Student: The target is a pyridoxamine 5'-phosphate oxidase N-terminal domain-containing protein from Actinomycetota.

Target sequence: MTTLDALGRSRYVSLTTYRKDGTAVATPVWHAVADGELVVWTRSDAWKVKRIRNNGKVVVTACDVRGRIAQGAPSAEGTARLVEEATALDRIRKLLSRKYTWQFWLVSWPARVVRRGKQPHTGIVVTF

Starting nanobody sequence: ELQLVESGGGLVQAGGSLTVSCAASGEIGSIIYMGWSRQAPGKERELVAEILYGGTTTYADTVKGRFTISRDNAKNTLYLQMNSLKPEDTAMYYCAATDVYRGDLELHWGQGTQVTVSG

Computed backbone of the complex, before any changes:
Amino acid sequence: MTTLDALGRSRYVSLTTYRKDGTAVATPVWHAVADGELVVWTRSDAWKVKRIRNNGKVVVTACDVRGRIAQGAPSAEGTARLVEEATALDRIRKLLSRKYTWQFWLVSWPARVVRRGKQPHTGIVVTF
Amino acid sequence: ELQLVESGGGLVQAGGSLTVSCAASGEIGSIIYMGWSRQAPGKERELVAEILYGGTTTYADTVKGRFTISRDNAKNTLYLQMNSLKPEDTAMYYCAATDVYRGDLELHWGQGTQVTVSG
Repeated sequence: MTTLDALGRSRYVSLTTYRKDGTAVATPVWHAVADGELVVWTRSDAWKVKRIRNNGKVVVTACDVRGRIAQGAPSAEGTARLVEEATALDRIRKLLSRKYTWQFWLVSWPARVVRRGKQPHTGIVVTF
Repeated sequence: ELQLVESGGGLVQAGGSLTVSCAASGEIGSIIYMGWSRQAPGKERELVAEILYGGTTTYADTVKGRFTISRDNAKNTLYLQMNSLKPEDTAMYYCAATDVYRGDLELHWGQGTQVTVSG
């Protein structure tokens, strides 16, 4: 089993991005692995998007819901690019929706909040 | 954005009991994880107990059988019932939550509540 396959099987990964001064910042994310790439769906105003815009170097490590990393967790260095084109974003959204369907009910419960929250989203695509 | 406020800390005699609580407020998405961690002076922060949305709980070995975590979803409030307290339980107790907000996982921490167990 490849490292990428193991990352794809993990419920969460810790996505490490870097500040301009080289400081590593790791946060847990929802992700999917498809076509040899790892994809992430995030708000366009998230700090990880700003960091990737400046420096596409990333590390992806399997983690739990809190971002804790177990001994021996699969990990890979990669290069992230940002995706903002509507068709590509829709593909990423669909991949994540298929993976996390049971939790969709949790995030969709206040449906009226969704009507007000039309904030732009950005896809992150990581190649290894 | 989600905010977490702990309360209920204080001074208690060894063998006694105390309940700490953590109220979530602000702009909440869907809280899929809540947990308690503690940090004693000079030590690293350690997990105490955690509860997932489905109710699955996990406890550190050092508190198992003595502490009970519970969650009131209607009030978005997390509780930790601490029984048979020992001086070693003295620490700042922090609440953590992972909130799924517009597709992002966001980990939030409270500022902590002090628990001191004497004698």

Every structure and binding effect we discuss is computed rather than measured.

For the first round, numbering each chain sequentially, say whether L52V with Y101W hurts or helps the nanobody's binding.

Tutor: Neither, in the prediction, so the starting design stays. Binder position 52, in CDR2, only grazes target V65 as either leucine or valine. In CDR3, W101 keeps the tyrosine's contact with target R43 and adds target Q119, but the pose shifts and binder R102 stops resting against R43. The gain and loss may cancel.

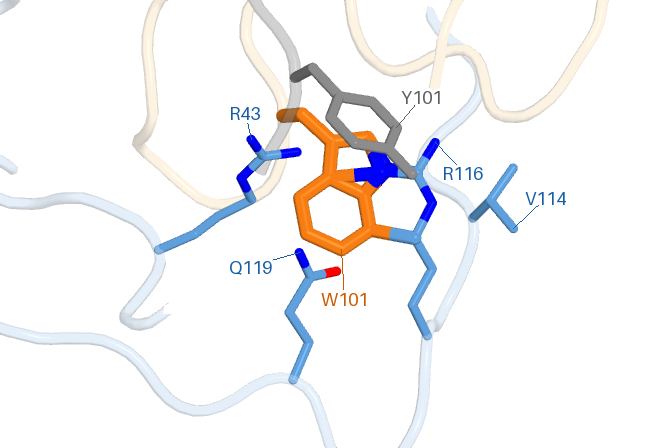
Y101W is shown near target R43, V114, R116 and Q119, with the old side chain gray, the new one orange and target residues blue. The close-ups each come from a single predicted structure, whose polar contacts are dashed; only those that persist from model to model count as bonds in the text.

Student: Does L105W sacrifice binding strength?

Tutor: Yes, a great deal of predicted strength is sacrificed. Binder L105, in CDR3, nestles against target Y12, P28, V29 and W30. With tryptophan, no reliable binding pose emerges. This largely hydrophobic patch suits leucine and probably lacks room for a double ring.

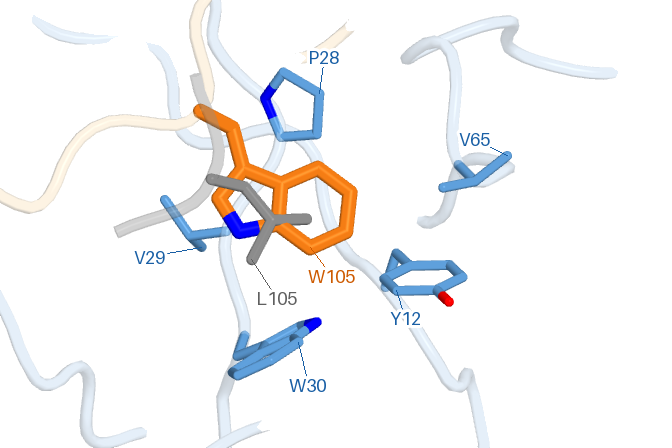
L105W is shown with target Y12, P28, V29, W30 and V65.

Student: Good or bad for binding: S30I with E50A?

Tutor: Very bad, by the prediction. Binder S30, in CDR1, lies against target L106 and V107 and hydrogen-bonds to the L106 backbone, while binder E50, in CDR2, forms a salt bridge with target R68. The new side chains can make neither polar interaction, and the variant has no dependable pose. The blame cannot be divided between the mutations.

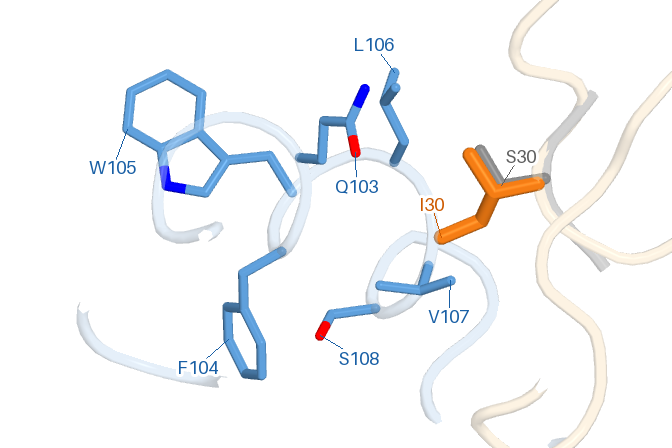
S30I is overlaid on the earlier design's pose, beside target residues Q103 through S108.

Student: Where does T98E stand relative to the best design so far?

Tutor: Far behind in predicted binding. Binder T98, in CDR3, touches target V65 and hydrogen-bonds to its backbone. The glutamate variant cannot be placed with confidence, perhaps because a longer, charged side chain fits poorly against a valine.

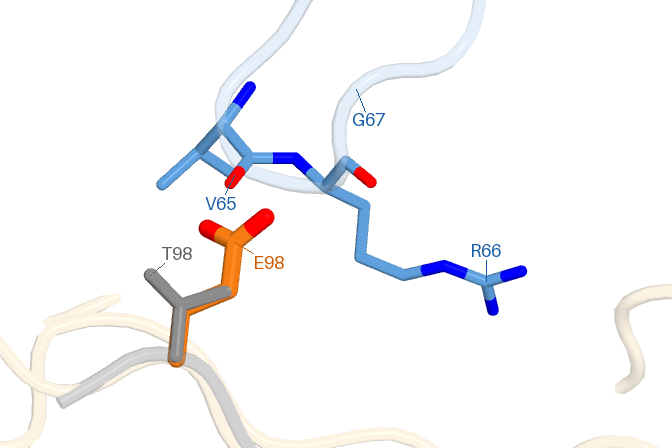
T98E is overlaid on the earlier design's pose, near target V65, R66 and G67.

Student: Do S30F and L105K together make this a weaker binder?

Tutor: Yes, it is predicted to be much weaker, with no trustworthy pose. Phenylalanine removes the hydroxyl that binder S30 offers the backbone of target L106, and lysine brings a charge to the leucine's patch around target V29 and W30. Burying a charge is usually costly, but this round alone cannot separate the two effects.

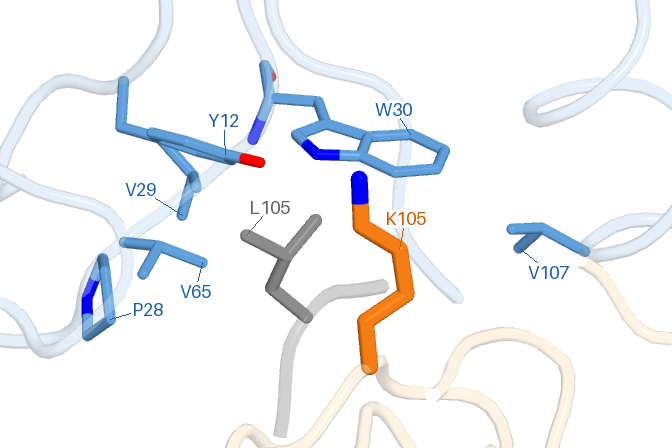
L105K is shown with target Y12, P28, V29, W30, V65 and V107.

Student: Does G103T favor binding or disfavor it?

Tutor: It disfavors binding in the prediction. Binder G103, in CDR3, just brushes target W30 and W41, and the threonine variant's placement is uncertain. Glycine may allow a backbone shape or a close approach that a branched side chain hinders.

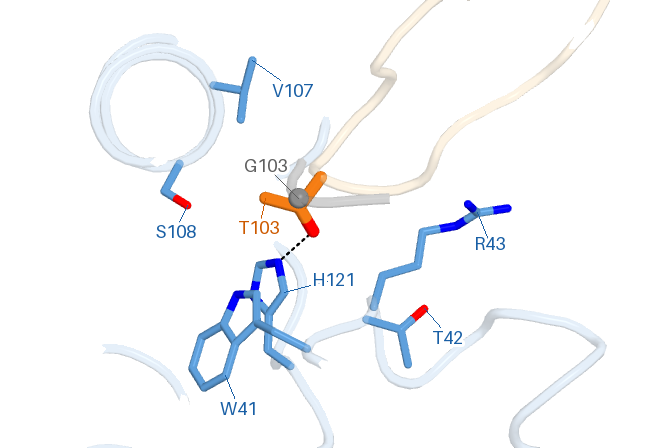
G103T is shown with target W41, T42, R43, V107, S108 and H121.

Student: Say whether E106Y hurts or helps binding.

Tutor: It hurts predicted binding badly. Binder E106, in CDR3, makes a salt bridge with target R43. Tyrosine removes the charge and adds bulk, and either change could explain why no convincing complex is found.

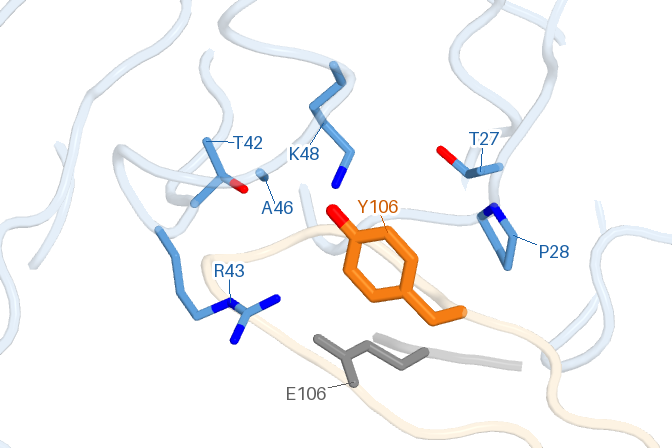
E106Y is overlaid on the earlier design's pose, near target T27, P28, T42, R43, A46 and K48.

Student: Does Y33D cost binding strength?

Tutor: Yes, the expected cost is large. Binder Y33, in CDR1, lies against target V65 and R66 and hydrogen-bonds to R66. Aspartate might seem a natural partner for arginine, yet it yields no reliable pose. It probably lacks the reach and packing surface of the ring.

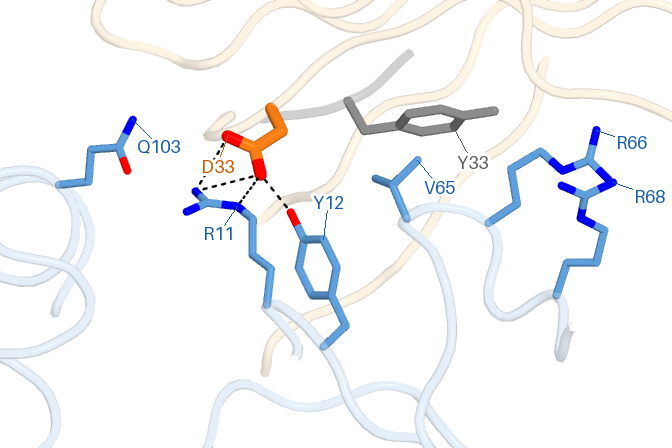
Y33D is shown with target R11, Y12, V65, R66, R68 and Q103.

Student: Is E50W good or bad for binding?

Tutor: Bad, by a wide predicted margin. Tryptophan cannot replace the salt bridge from binder E50 to target R68, and the pose becomes uncertain. The variant carrying a small alanine here also fares poorly, which suggests that the charge matters, though that variant has a second mutation.

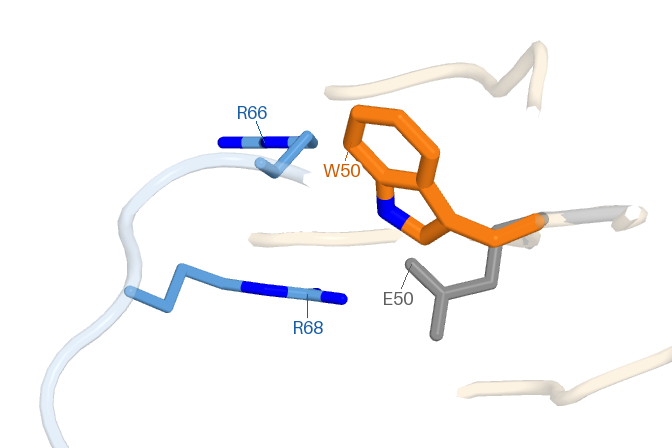
E50W is overlaid on the earlier design's pose, beside target R66 and R68.

Student: Where does E106D stand against the best design so far?

Tutor: Behind it in predicted binding, though less so than E106Y. Aspartate keeps the negative charge but is one carbon shorter, and no dependable pose results. In this design, the salt bridge to target R43 may need glutamate's reach as well as its charge.

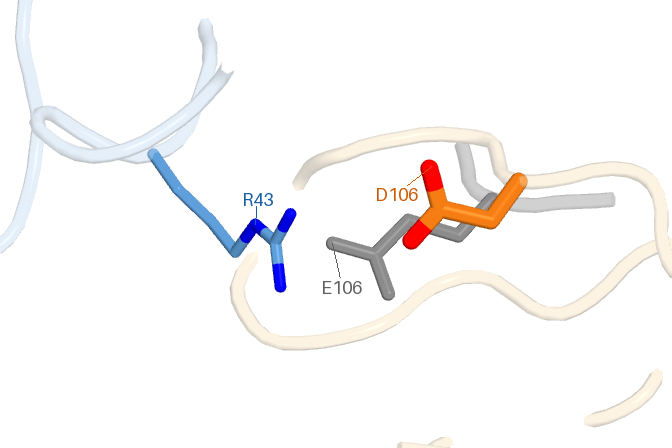
E106D is shown with target R43.

Student: Does L107I make this a weaker binder?

Tutor: Not weaker, just about equivalent in the prediction, so the starting design remains the best so far. Binder L107, in CDR3, leans on target R66. Isoleucine keeps that contact and adds target P28 as the pose shifts. A similarly sized hydrophobic side chain seems tolerated, but the extra contact brings no clear benefit.

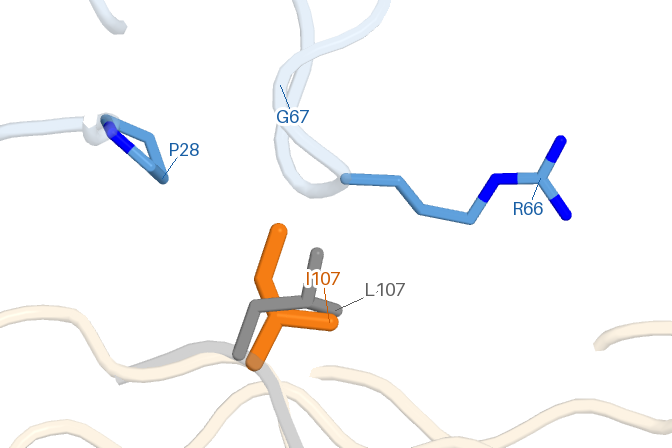
L107I is shown with target P28, R66 and G67.

Student: Does Y33Q favor or disfavor binding?

Tutor: It strongly disfavors modelled binding. Glutamine can form hydrogen bonds, but the variant has no convincing pose. Together with Y33D, this suggests that a polar group cannot substitute for the aromatic ring against target V65 and R66.

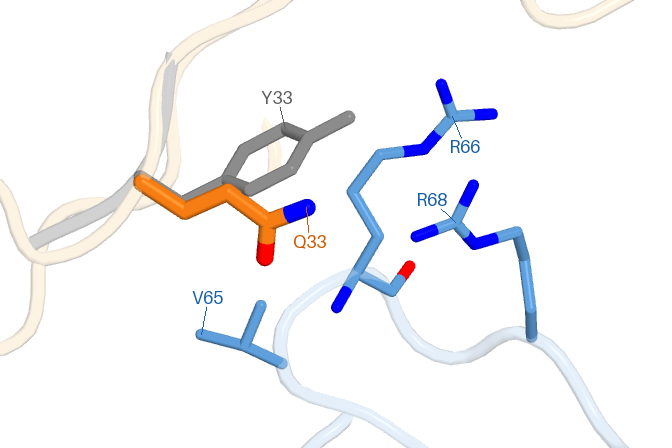
Y33Q is overlaid on the earlier design's pose, near target V65, R66 and R68.

Student: Does R102Y hurt or help binding?

Tutor: It helps predicted binding, and this becomes the best design so far. Binder R102, in CDR3, contacts target R43 and Q119, with a hydrogen bond to Q119 and a backbone hydrogen bond to target H121. Tyrosine rests against those residues without the bonds, and may relieve repulsion between the two arginines.

The pose also shifts. Binder G103 and L105 gain backbone-to-backbone hydrogen bonds with target W30 and P28, respectively, and L105 reaches target V65. Binder E106 loses its salt bridge to R43, so that pairing appears dispensable in the new arrangement.

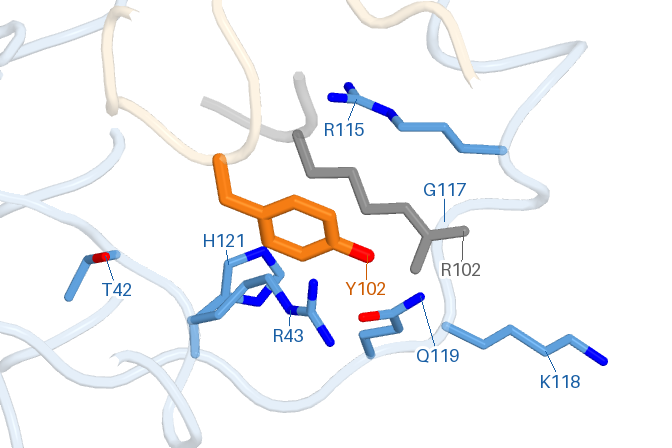
R102Y is shown with target T42, R43, R115, G117, K118, Q119 and H121.

Student: With R102Y carried forward, does L107Y sacrifice binding strength?

Tutor: Yes, predicted strength falls sharply. Like leucine, binder Y107 touches target R66, and it even adds a hydrogen bond to it. However, the binder's framework residue W109 loses its own contact with R66. The larger ring may disturb packing that leucine and isoleucine both allow.

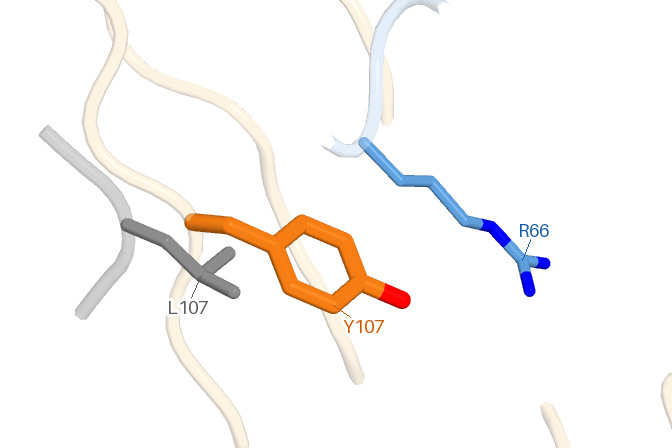
L107Y is shown with target R66.

Student: Good or bad for binding: G29S with Y101R?

Tutor: Good, according to the prediction, and both join R102Y in the best design so far. In CDR1, binder G29 has no consistent target contact, while serine just grazes target V107. Binder Y101 rests on target R43, whereas arginine finds no steady partner, and binder Y102 loses its contact with target Q119. These contacts do not explain the gain, and neither mutation can be credited alone.

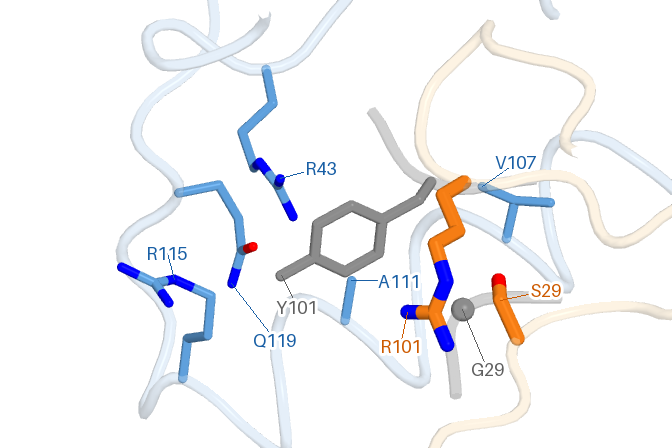
Y101R and G29S are shown with target R43, V107, A111, R115 and Q119.

Student: On this background, where does L105W stand relative to the best design so far?

Tutor: Far behind in computed binding. Binder L105 now sits against target Y12, P28, V29, W30 and V65, with its backbone bonded to that of P28. Tryptophan again leaves no reliable pose, which supports the idea of a size limit at this patch.

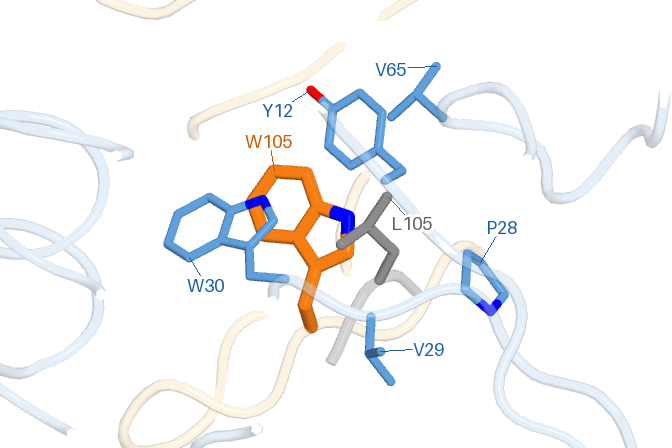
L105W is shown among target Y12, P28, V29, W30 and V65.

Student: Do I32Y and G103W together make the binder weaker?

Tutor: Yes, far weaker in the prediction. Binder I32, in CDR1, touches target Y12 and V65. Tyrosine keeps these, adds target W30 and Q103, and hydrogen-bonds to Y12. Binder W103 lies against target W30, W41, F104 and V107, but glycine's backbone bonds to W30 and W41 are gone.

Binder T98 also loses its hold on target V65, and binder Y102 parts from target T42. The added bulk may prevent close backbone pairing, although this round isolates neither mutation.

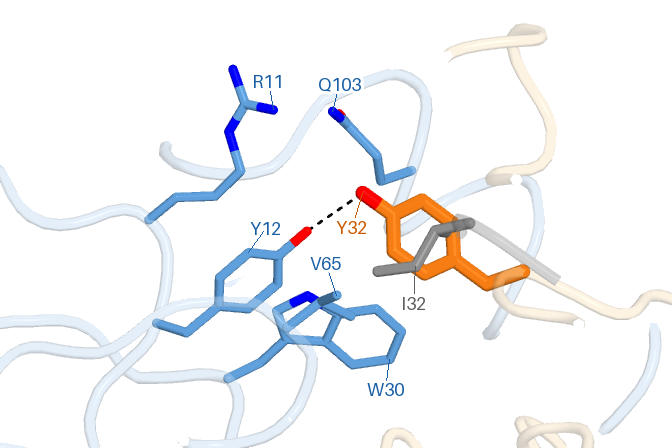
I32Y is shown with target R11, Y12, W30, V65 and Q103.

Student: Does S30F on its own favor binding or disfavor it?

Tutor: It favors predicted binding and is kept. In the design it is made from, binder S30 only skims target V107. Phenylalanine settles against target W102, Q103, L106 and V107, a mostly hydrophobic helical surface that plausibly suits a ring. Binder L107 picks up contact with target R66, while binder I32 loses target Y12, and binder T98 loses its packing and hydrogen bond with target V65.

This points to L105K as the likelier problem in the earlier pair, though the background differs.

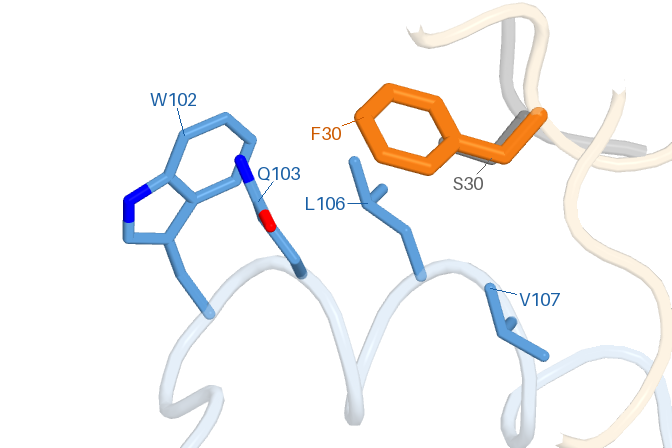
S30F is shown with target W102, Q103, L106 and V107.

Student: Which design is best overall?

Tutor: The one carrying G29S, S30F, Y101R and R102Y. Its predicted binding is far better than the starting design's, and its interface is modelled with confidence.

Final sequence: ELQLVESGGGLVQAGGSLTVSCAASGEISFIIYMGWSRQAPGKERELVAEILYGGTTTYADTVKGRFTISRDNAKNTLYLQMNSLKPEDTAMYYCAATDVRYGDLELHWGQGTQVTVSG

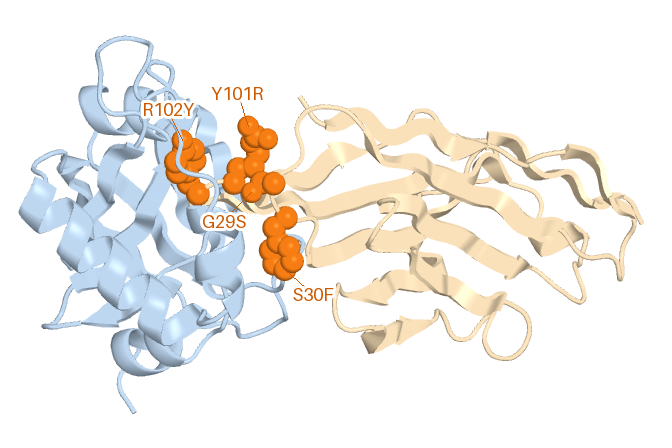
The whole final complex is shown with the target pale blue, the binder pale orange and the side chains that differ from the start as orange spheres.

Student: What does this target want from a binder?

Tutor: The predictions favor aromatic rings at particular sites: binder F30 on the target's helical surface around W102 and L106, binder Y33 against target V65 and R66, and binder Y102 against target W41, T42, R43 and H121.

They also favor a close-fitting CDR3. Binder G103 pairs its backbone with target W30 and W41, while binder L105 bonds to the backbone of target P28 and fills the neighboring hydrophobic patch. A medium-sized aliphatic residue at binder position 107 shares target R66 with binder W109.

Acidic side chains meet the target's positive charges: binder E50 pairs with target R68, and binder D104 with target K48, although no round tests D104. Binder R101 lies near the like charge of target R43, so its own value is uncertain.

The predictions argue against tryptophan, and probably lysine, at binder position 105, larger residues at 103, tyrosine at 107, and losing the ring at 33 or the acid at 50. On the starting background, they also disfavor glutamate at 98 and tyrosine or aspartate at 106. Added bulk appears useful only where the target has room for it and the backbone pairing survives.